The starting design was a nanobody of 115 residues that sat against a mostly helical surface of its target, a repressor protein. It leaned on the binding loops CDR1 and CDR2, with some help from CDR3 and the framework.

Target sequence: MFNGVEYVREMCKNKGVSISTLEKDCGFSNGYLNPKKLNKIPYDRAIKIAEYLDLDADYIATGKVKPKYYLNDETAAIAQEIFENKELRLLFDASRNADPEDIKAVHSMLLALKRKERGNID

Starting nanobody: QVQLVESGGALVQPGGSLRLSCAASGFTSRIRVIRWYRQAPGKEREWVAGMLIRLGSTSYEDSVKGRFTISRDDARNTVYLQMNSLKPEDTAVYYCNVLSDGQYWGQGTQVTVSS

The two are predicted to dock like this:
């Protein structure tokens, strides 16, 4: 099983980086990166370590490299939201290559439904 | 030529404030981390504060937390250390440090806090 803490510690060794200095610069508690106490690094912490060491945040967090065809984090987050919601996936798939006027109609209908349920459109 | 130039060090009374600047130039690789270190007479150089540049995340040594603030001006490629409520114990040469394709140091700026 992938251990993100052991990976980070090995990368620090390879790059000549002090673990304690990394912990300070990333705002972690002293001794946070202890493989006997921690084997999985949450994504919010992995992005700090990745910035510090110039590594891949997804790999630190999961042991898997995410495809790099997304240009920015906002686009990747939207893609993840669609991936995680079956109904959004179905809507996106149905909307693909649809006539722009039909897309507008669906968008208006969705807003009307949201307004009816909440009394206001957000 | 990579250069880090600190400025703003001065003599101030206890309780006073100073703002240090670190101007970075000549870097061809992305600057990832900017830090401030200090070295008091007869002591080892110690970490004071750091900033992860892309994320904007800041961290501080316990003894300066709440008194010092690290910030930056992207347009000028300059990093600041705002030092408030200064104590005699803050007397030191302050160094800017950058992590990019390697680690780089400035020449330092003297801060003296004396009654």
């Amino acid at each position: 099983m992938f251990n993100g803490v052991e990976y980070v510690r090995e990368m620090c060794k390879n790059k000549g980086v002090s673990i304690s200095t990394l912990e300070k610069d990333c705002g972690f508690s002293n001794g946070y990166l202890n493989p006997k106490k921690l084997n999985k690094i949450p994504y919010d912490r992995a992005i700090k370590i990745a910035e510090y060491l110039d590594l891949d945040a997804d790999y630190i967090a999961t042991g898997k490299v995410k495809p790099k065809y997304y240009l920015n984090d906002e686009t990747a987050a939207i893609a993840q939201e669609i991936f995680e919601n079956k109904e959004l996936r179905l809507l996106f798939d149905a909307s693909r290559n649809a006539d722009p006027e039909d897309i507008k109609a669906v968008h208006s209908m969705l807003l009307a439904l949201k307004r009816k349920e909440r009394g206001n459109i957000d | 030529q990579v250069q880090l130039v600190e400025s703003g060090g001065a003599l101030v009374q206890p309780g006073g404030s100073l703002r240090l600047s670190c101007a970075a130039s000549g870097f061809t690789s992305r600057i990832r981390v900017i830090r401030w270190y200090r070295q008091a007479p007869g002591k080892e150089r110690e970490w004071v504060a750091g900033m992860l540049i892309r994320l904007g995340s800041t961290s501080y040594e316990d003894s300066v937390k709440g008194r010092f603030t690290i910030s930056r001006d992207d347009a000028r490629n300059t990093v600041y250390l705002q030092m408030n409520s200064l104590k005699p114990e803050d007397t030191a040469v302050y160094y800017c440090n950058v992590l990019s394709d390697g680690q780089y140091w400035g020449q330092g700026t003297q801060v003296t806090v004396s009654s």

All structures and binding outcomes here were predicted by computer, not measured. Residues are numbered sequentially along each chain, not by an antibody scheme.

CDR1 met an acidic surface with arginines. Arg30 formed a salt bridge with the target's Glu51, Arg32 hydrogen-bonded to the backbone of target Glu51 and Tyr52, and Arg35 linked target Asp25 and Tyr52, both of which Val33 also touched. In CDR2, Arg54 bound target Glu51, Leu52 and Leu55 lay around target Lys48, and Ser59 bonded to the target backbone at Lys24, Asp25 and Gly27. The binder's framework Trp47 met target Lys24 and Asp25, while Leu99 of CDR3 rested on target Tyr52. Each mutant was built from the best design so far, called the working design, and compared with it.

The binder was first modified through R32I, and its predicted affinity rose. Isoleucine gave up the arginine's backbone hydrogen bonds and its contact with target Asp54, settling against target Tyr52 instead. Elsewhere, Arg30 gained a hydrogen bond to the target's Glu51 backbone and Ser57 gained one to target Lys48, while binder Trp47 and Arg54 lost hydrogen bonds. Nonpolar contact with the tyrosine may have helped, though so may this wider adjustment. The mutant became the working design.

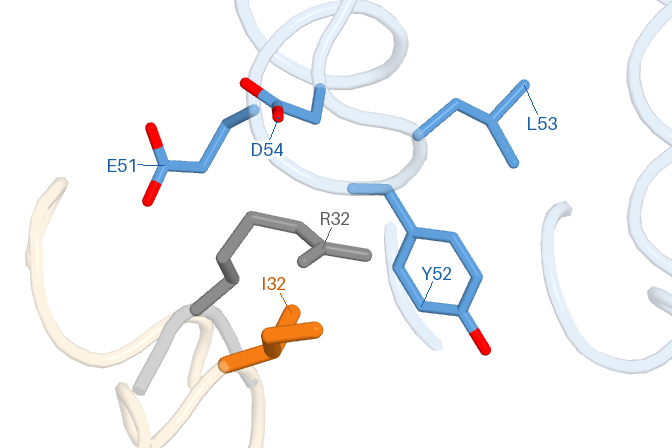
R32I is shown with the old side chain gray, the new one orange, and target Glu51, Tyr52, Leu53 and Asp54 blue. Dashes in these pictures mark polar contacts in a single prediction; a bond that most other predictions lack is treated as absent in the text.

In the computational screen, L55Y was predicted to weaken binding greatly. Leu55 of CDR2 had fitted against Ile47, Lys48 and Glu51 on a target helix, and the mutant could not be placed reliably. A rigid aromatic ring was perhaps too large for that spot, and the leucine stayed.

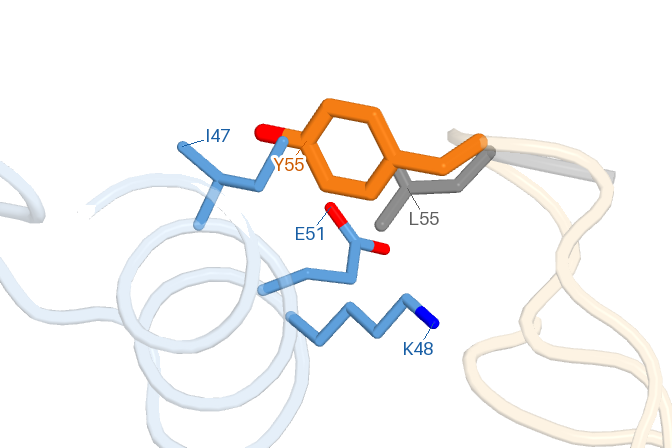
L55Y is shown beside target Ile47, Lys48 and Glu51.

In the R30Y mutant, the modelled interaction was weakened. Arg30 had held target Glu51 through both a salt bridge and a backbone hydrogen bond. Tyrosine still touched the glutamate and hydrogen-bonded to it, but offered no opposite charge, which probably explained the loss. Arginine was retained.

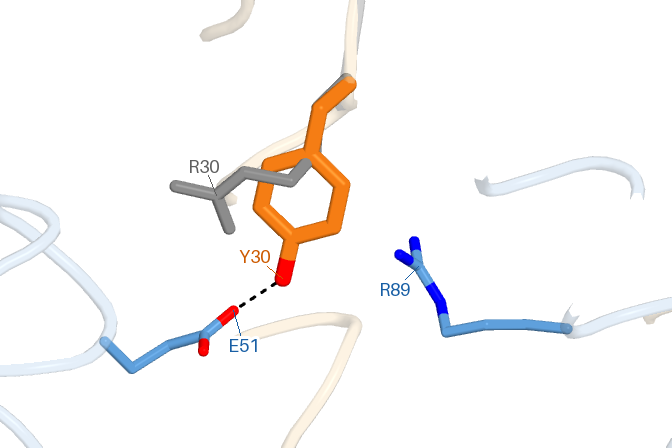
R30Y appears with target Glu51 and Arg89, the old binder overlaid on the new pose.

The R35Y swap seemed to hurt predicted binding badly. Arg35 had tied two target helices together, pairing with Asp25 and hydrogen-bonding to Tyr52. With tyrosine there, no dependable arrangement emerged, suggesting that a stiff, neutral ring could not stand in for a flexible, positive side chain. The swap was dropped.

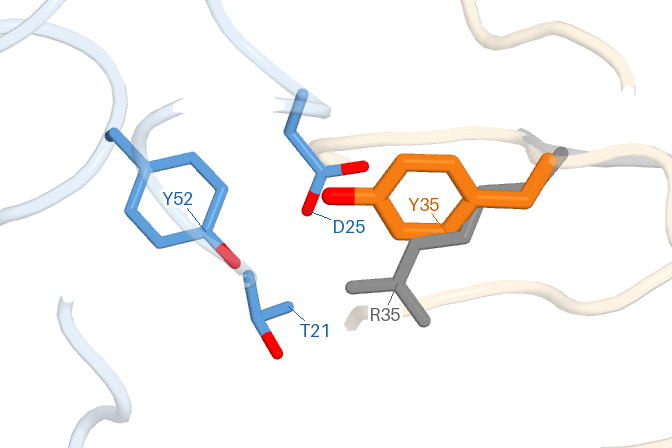
R35Y is overlaid on the earlier pose, near target Thr21, Asp25 and Tyr52.

Through I32L+R35N+L52T+S59G the binder was altered in CDR1 and CDR2, and its computed affinity fell steeply. Its position on the target became uncertain. Asparagine could not supply the salt bridge to target Asp25, threonine offered less nonpolar surface to target Cys26 and Lys48, and glycine had no hydroxyl for the backbone of target Lys24. Any of these, or the reshaped side chain at binder position 32, could have contributed, and none was kept.

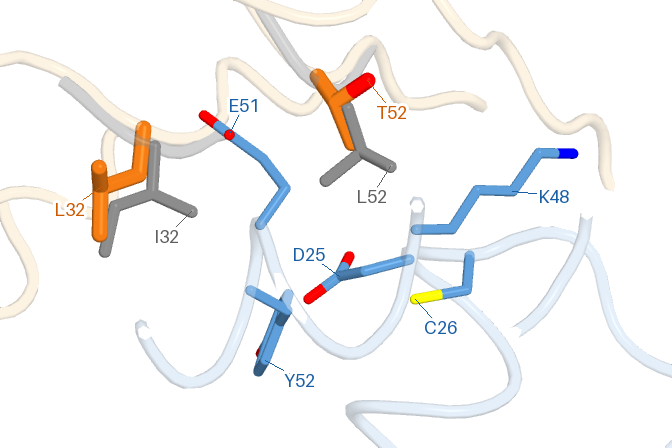
L52T and I32L are overlaid on the earlier pose, near target Cys26, Lys48, Glu51 and Tyr52.

The screen predicted that I32V+V33Y+L55E+S59Y would weaken binding severely. No trustworthy complex was obtained. Tyrosines replaced small residues that had met target Asp25, Tyr52 and Lys24, and glutamate replaced a leucine lying against the target's own Glu51. Crowding and charge repulsion were both plausible, but could not be separated. The working design stood.

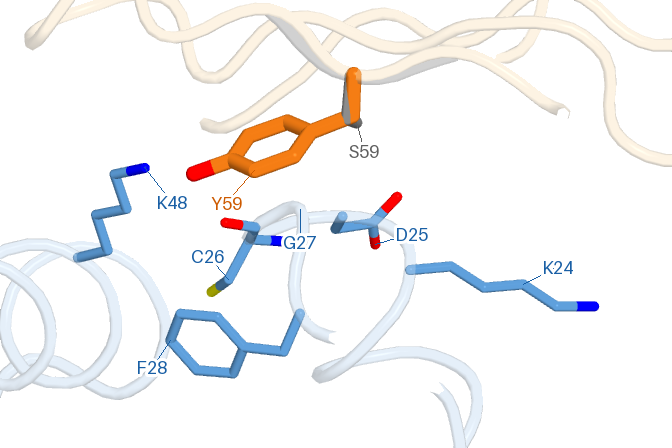
S59Y is overlaid on the earlier pose, beside target Lys24 through Phe28.

In the R35Y+L52K+S57Y+S59N mutant, the predicted interaction was much weaker. This mutant, also discarded, had no well-defined placement. R35Y had been damaging alone and may have sufficed here. In addition, L52K put a positive charge near target Lys48, and S57Y removed the serine that had bonded to that lysine.

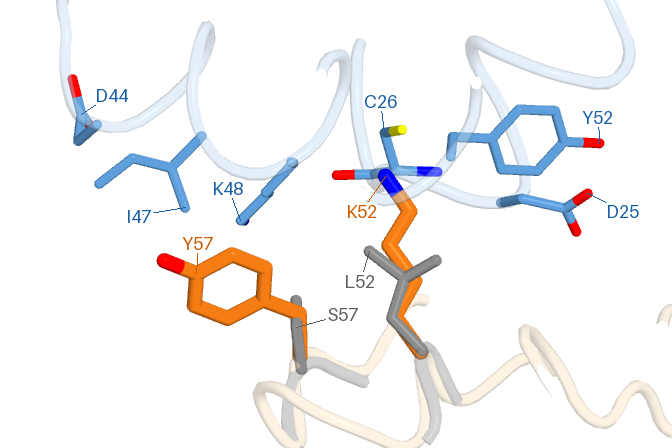
L52K and S57Y are overlaid on the earlier pose, near target Cys26, Ile47 and Lys48.

The G56R swap seemed to help predicted binding. Neither the glycine nor the arginine at this CDR2 position kept a steady contact with the target, so the contacts did not explain the gain. A less flexible loop or longer-range attraction to the acidic surface was conceivable. Arg56 joined Ile32 in the working design.

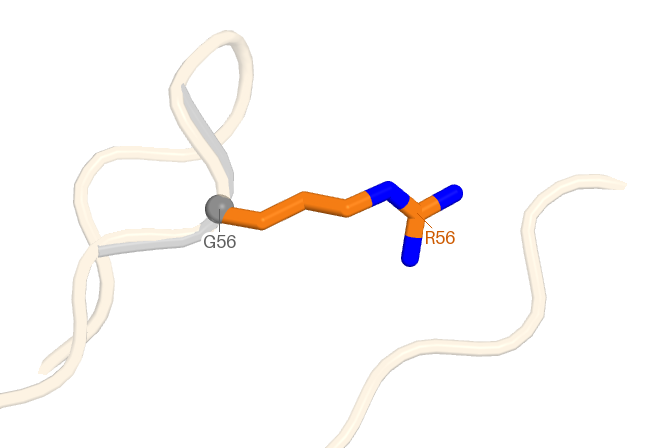
G56R appears with the old binder overlaid on the new pose and no target residue close enough to draw.

The binder was next modified through R30Y+I32F+R35N+S59Y, and its expected affinity dropped sharply. The swaps removed the charges that had paired with target Glu51 and Asp25, and introduced rings where smaller residues had met target Tyr52 and Lys24. The lost salt bridges were a likely factor, although without a credible docked structure no swap could be singled out. The set was rejected.

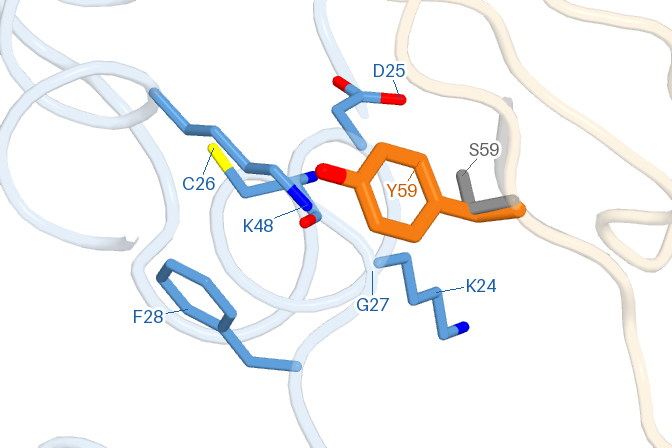
S59Y is set on the earlier pose, with target Lys24 through Phe28 and Lys48.

In the screen, V33H+R35Y+L55R+Q103T was predicted to weaken binding greatly. The complex was too uncertain to read. Besides repeating the unfavorable R35Y, the mutant put polar side chains in place of Val33 and Leu55, which had supplied nonpolar contact with the target helices. Gln103 of CDR3 had no lasting contact to lose. Nothing was carried forward.

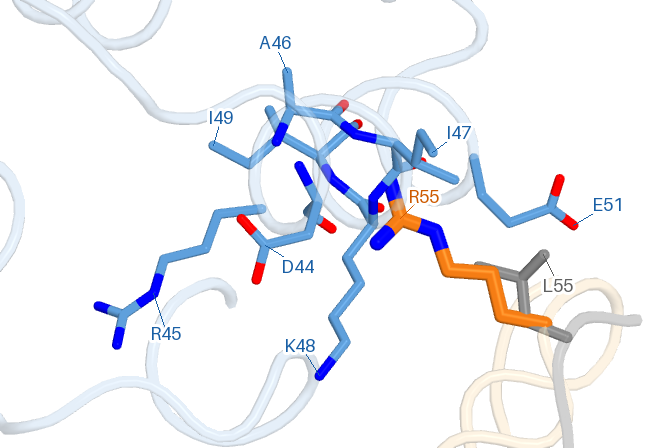
L55R is overlaid on the earlier pose, near target Asp44, Ile47, Lys48 and Glu51.

In the S59N mutant, the modelled interaction was preserved at about the same strength. Serine had hydrogen-bonded to the backbone of target Lys24, whereas asparagine bonded to that of target Asp25 and touched Gly27 in the adjoining loop. One small polar residue apparently served as well as the other, and the working design kept serine.

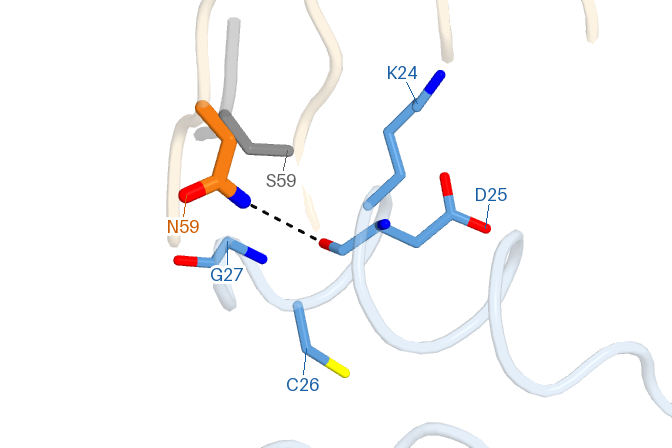
S59N is shown beside target Lys24, Asp25, Cys26 and Gly27.

The I32F swap seemed to hurt predicted binding severely. Isoleucine had rested on target Tyr52, but phenylalanine lay against target Asp54, and Arg30 lost its hydrogen bond to the target's Glu51 backbone. New bonds from binder Trp47 and Ser59 to target Asp25 did not compensate. A large nonpolar ring was probably a poor partner for a charged loop residue, and isoleucine remained.

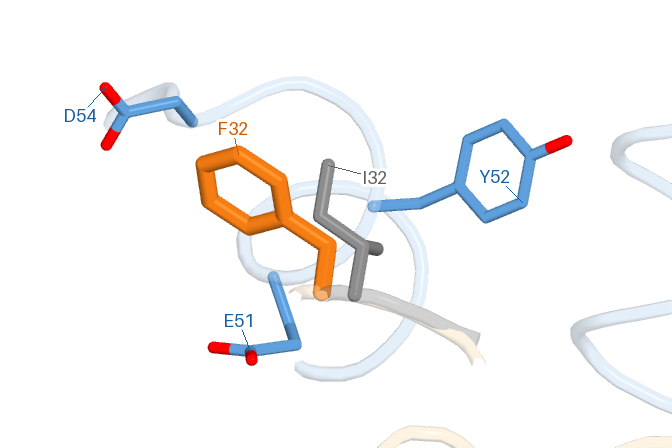
I32F is shown beside target Glu51, Tyr52 and Asp54.

Through I32R+R35K+S59N+Q103E the binder was changed in all three loops, and its predicted affinity rose. The restored Arg32 again bonded to the backbone of target Glu51 and Tyr52, and lay against target Glu51 and Asp54. Lys35 kept the salt bridge to target Asp25 and the hydrogen bond to target Tyr52, and now also pressed against that tyrosine. Asn59 repeated its earlier contacts, while Glu103 made no steady ones.

Nearby, binder Trp47 engaged target Asp25 and binder Leu52 reached target Tyr52, although Arg30, Val33 and Arg54 each lost some contact. The shorter lysine may have allowed a closer fit while conserving the charge, but the gain could be credited only to the combination. All four swaps entered the working design.

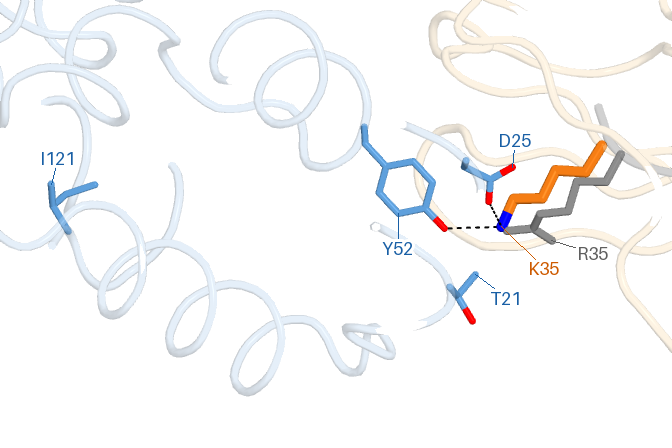
R35K is shown with target Thr21, Asp25, Tyr52 and Ile121.

The screen predicted that R32H would weaken binding. Histidine kept the hydrogen bonds to the target backbone and the contact with target Asp54, but no longer lay against target Glu51. Its shorter reach and largely neutral character may have mattered here, although the earlier result with isoleucine suggested that charge was not essential at this position. Arg32 stayed.

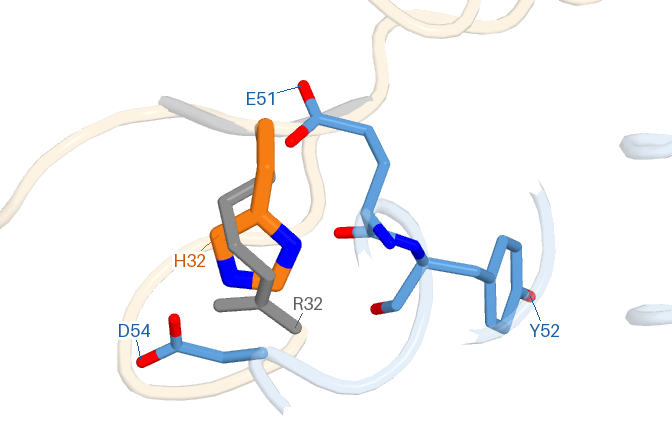
R32H appears with target Glu51, Tyr52 and Asp54, the old binder overlaid on the new pose.

In the G50L+L52I+S57Y+L99K mutant, the computed interaction was greatly weakened. In CDR2, Gly50 had only grazed target Asp25, whereas leucine contacted both it and target Tyr52. Ile52 kept target Lys48 but exchanged Cys26 and Tyr52 for Glu51, Tyr57 bonded to the target backbone at Cys26 and Gly27, and Lys99 still touched target Tyr52. Binder Arg32 and Arg54 even gained salt bridges.

However, Lys35 lost its close fit against target Asp25 and Tyr52, and Trp47 lost its hydrogen bond to that aspartate. Added bulk or charge may have disturbed this cluster at a cost that new contacts elsewhere could not repay. The mutant was set aside.

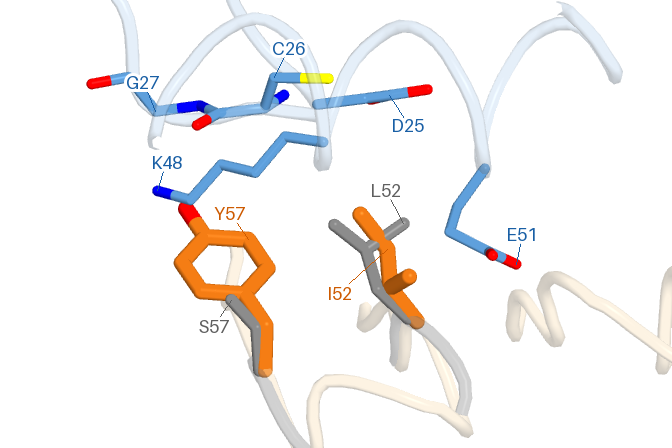
L52I and S57Y appear with target Cys26, Gly27, Lys48 and Glu51, the old binder overlaid on the new pose.

The R32Y+K35R+L52F+N59S combination seemed to hurt predicted binding badly. No convincing binding mode was found. Since Arg35 and Ser59 had served in earlier working designs, suspicion fell on the aromatic swaps: R32Y resembled I32F, and L52F enlarged a side chain lodged among target Cys26, Lys48 and Tyr52. Neither was tested alone, and the working design was unchanged.

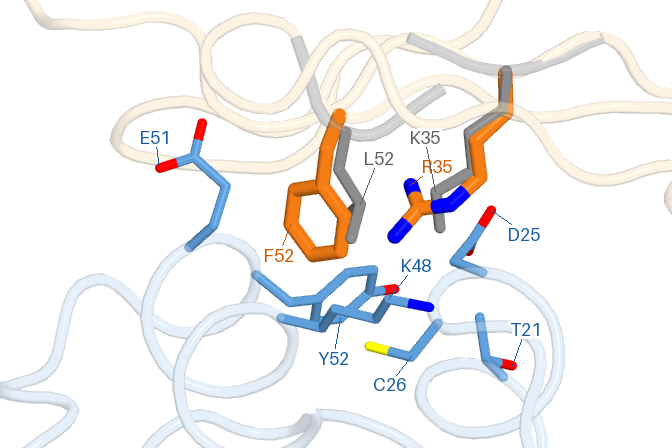
L52F and K35R are overlaid on the earlier pose, near target Asp25, Cys26, Lys48 and Tyr52.

When the binder was modified through G50A+L52V+N59K+L99F, its predicted affinity fell steeply. Valine shortened one leucine that had touched target Tyr52, and phenylalanine enlarged the other. Alanine and lysine both added bulk near target Asp25. The fit may have suffered in several places, but the placement was too doubtful to tell, and the swaps were dropped.

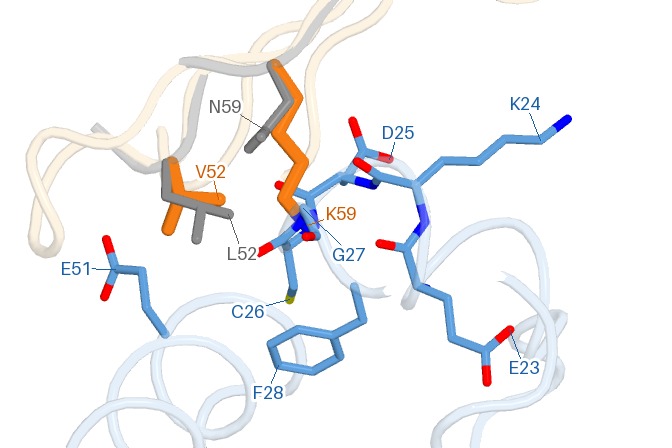
L52V and N59K are overlaid on the earlier pose, near target Glu23 through Phe28 and Glu51.

In the screen, S57D was predicted to leave binding essentially unchanged. Ser57 of CDR2 had only brushed target Lys48, whereas aspartate lay against it and formed a salt bridge. A surface ion pair often gains little over contact with water, which may explain the lack of benefit. Serine was kept.

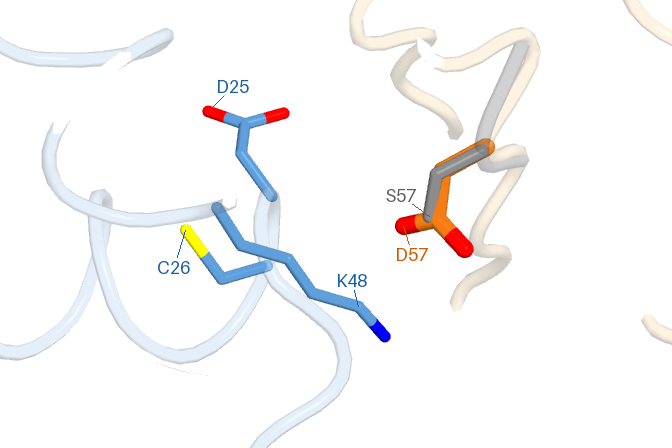
S57D is shown beside target Asp25, Cys26 and Lys48.

In the R32K+G50D+L52D+N59L mutant, the predicted interaction was far weaker. Aspartates arrived beside the target's Asp25 and in place of the binder's nonpolar Leu52, while Arg32 and Asn59, which had bonded to the target backbone, were both replaced. Repulsion and buried charge were reasonable explanations, but there was no reliable structure to check them against. The mutant was not adopted.

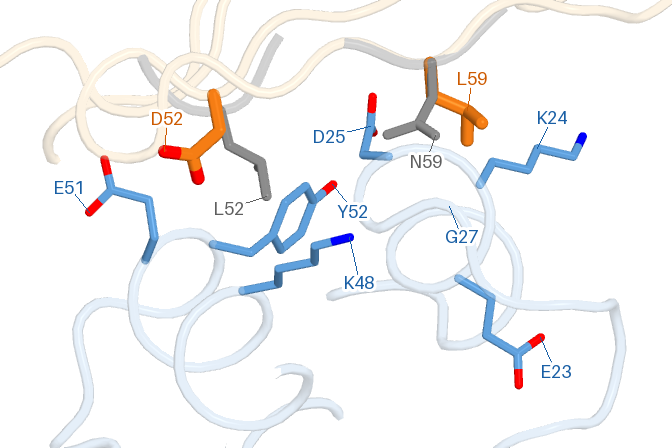
L52D and N59L are overlaid on the earlier pose, near target Asp25, Gly27, Lys48 and Tyr52.

The best design overall carried R35K+G56R+S59N+Q103E relative to the start, position 32 having returned to arginine. It was predicted to bind far better than the starting nanobody, with moderate confidence in the modelled interface.

Final nanobody: QVQLVESGGALVQPGGSLRLSCAASGFTSRIRVIKWYRQAPGKEREWVAGMLIRLRSTNYEDSVKGRFTISRDDARNTVYLQMNSLKPEDTAVYYCNVLSDGEYWGQGTQVTVSS

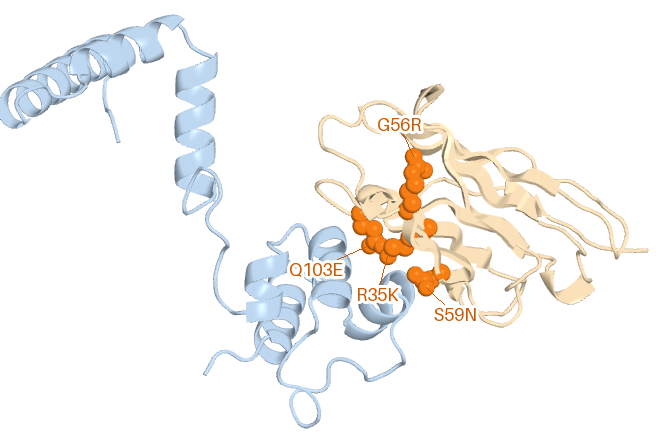
The final complex is shown with the target pale blue, the binder pale orange, and side chains that differ from the start as orange spheres.

Taken together, the predictions favored a binder that met the target's Asp25 and Glu51 with positive charge and surrounded its Tyr52 with closely fitting side chains. On the binder, this meant lysine or arginine at 35 and arginine at 30, supported by Val33, Trp47 and leucines at 52, 55 and 99, although of these supports only Leu55 was tested alone. Position 32 suited isoleucine or arginine, and position 59 a small polar residue able to bond to the target backbone. Arginine at 56 was favored without a clear structural reason, and Glu103 had no demonstrated role of its own.

The predictions disfavored aromatic rings at binder positions 30, 32, 35 and 55. Less certainly, because the evidence came from combined swaps, they also argued against enlarging Gly50, putting charges in place of the interface leucines, or adding contacts elsewhere at the expense of the fit around the target's Asp25 and Tyr52.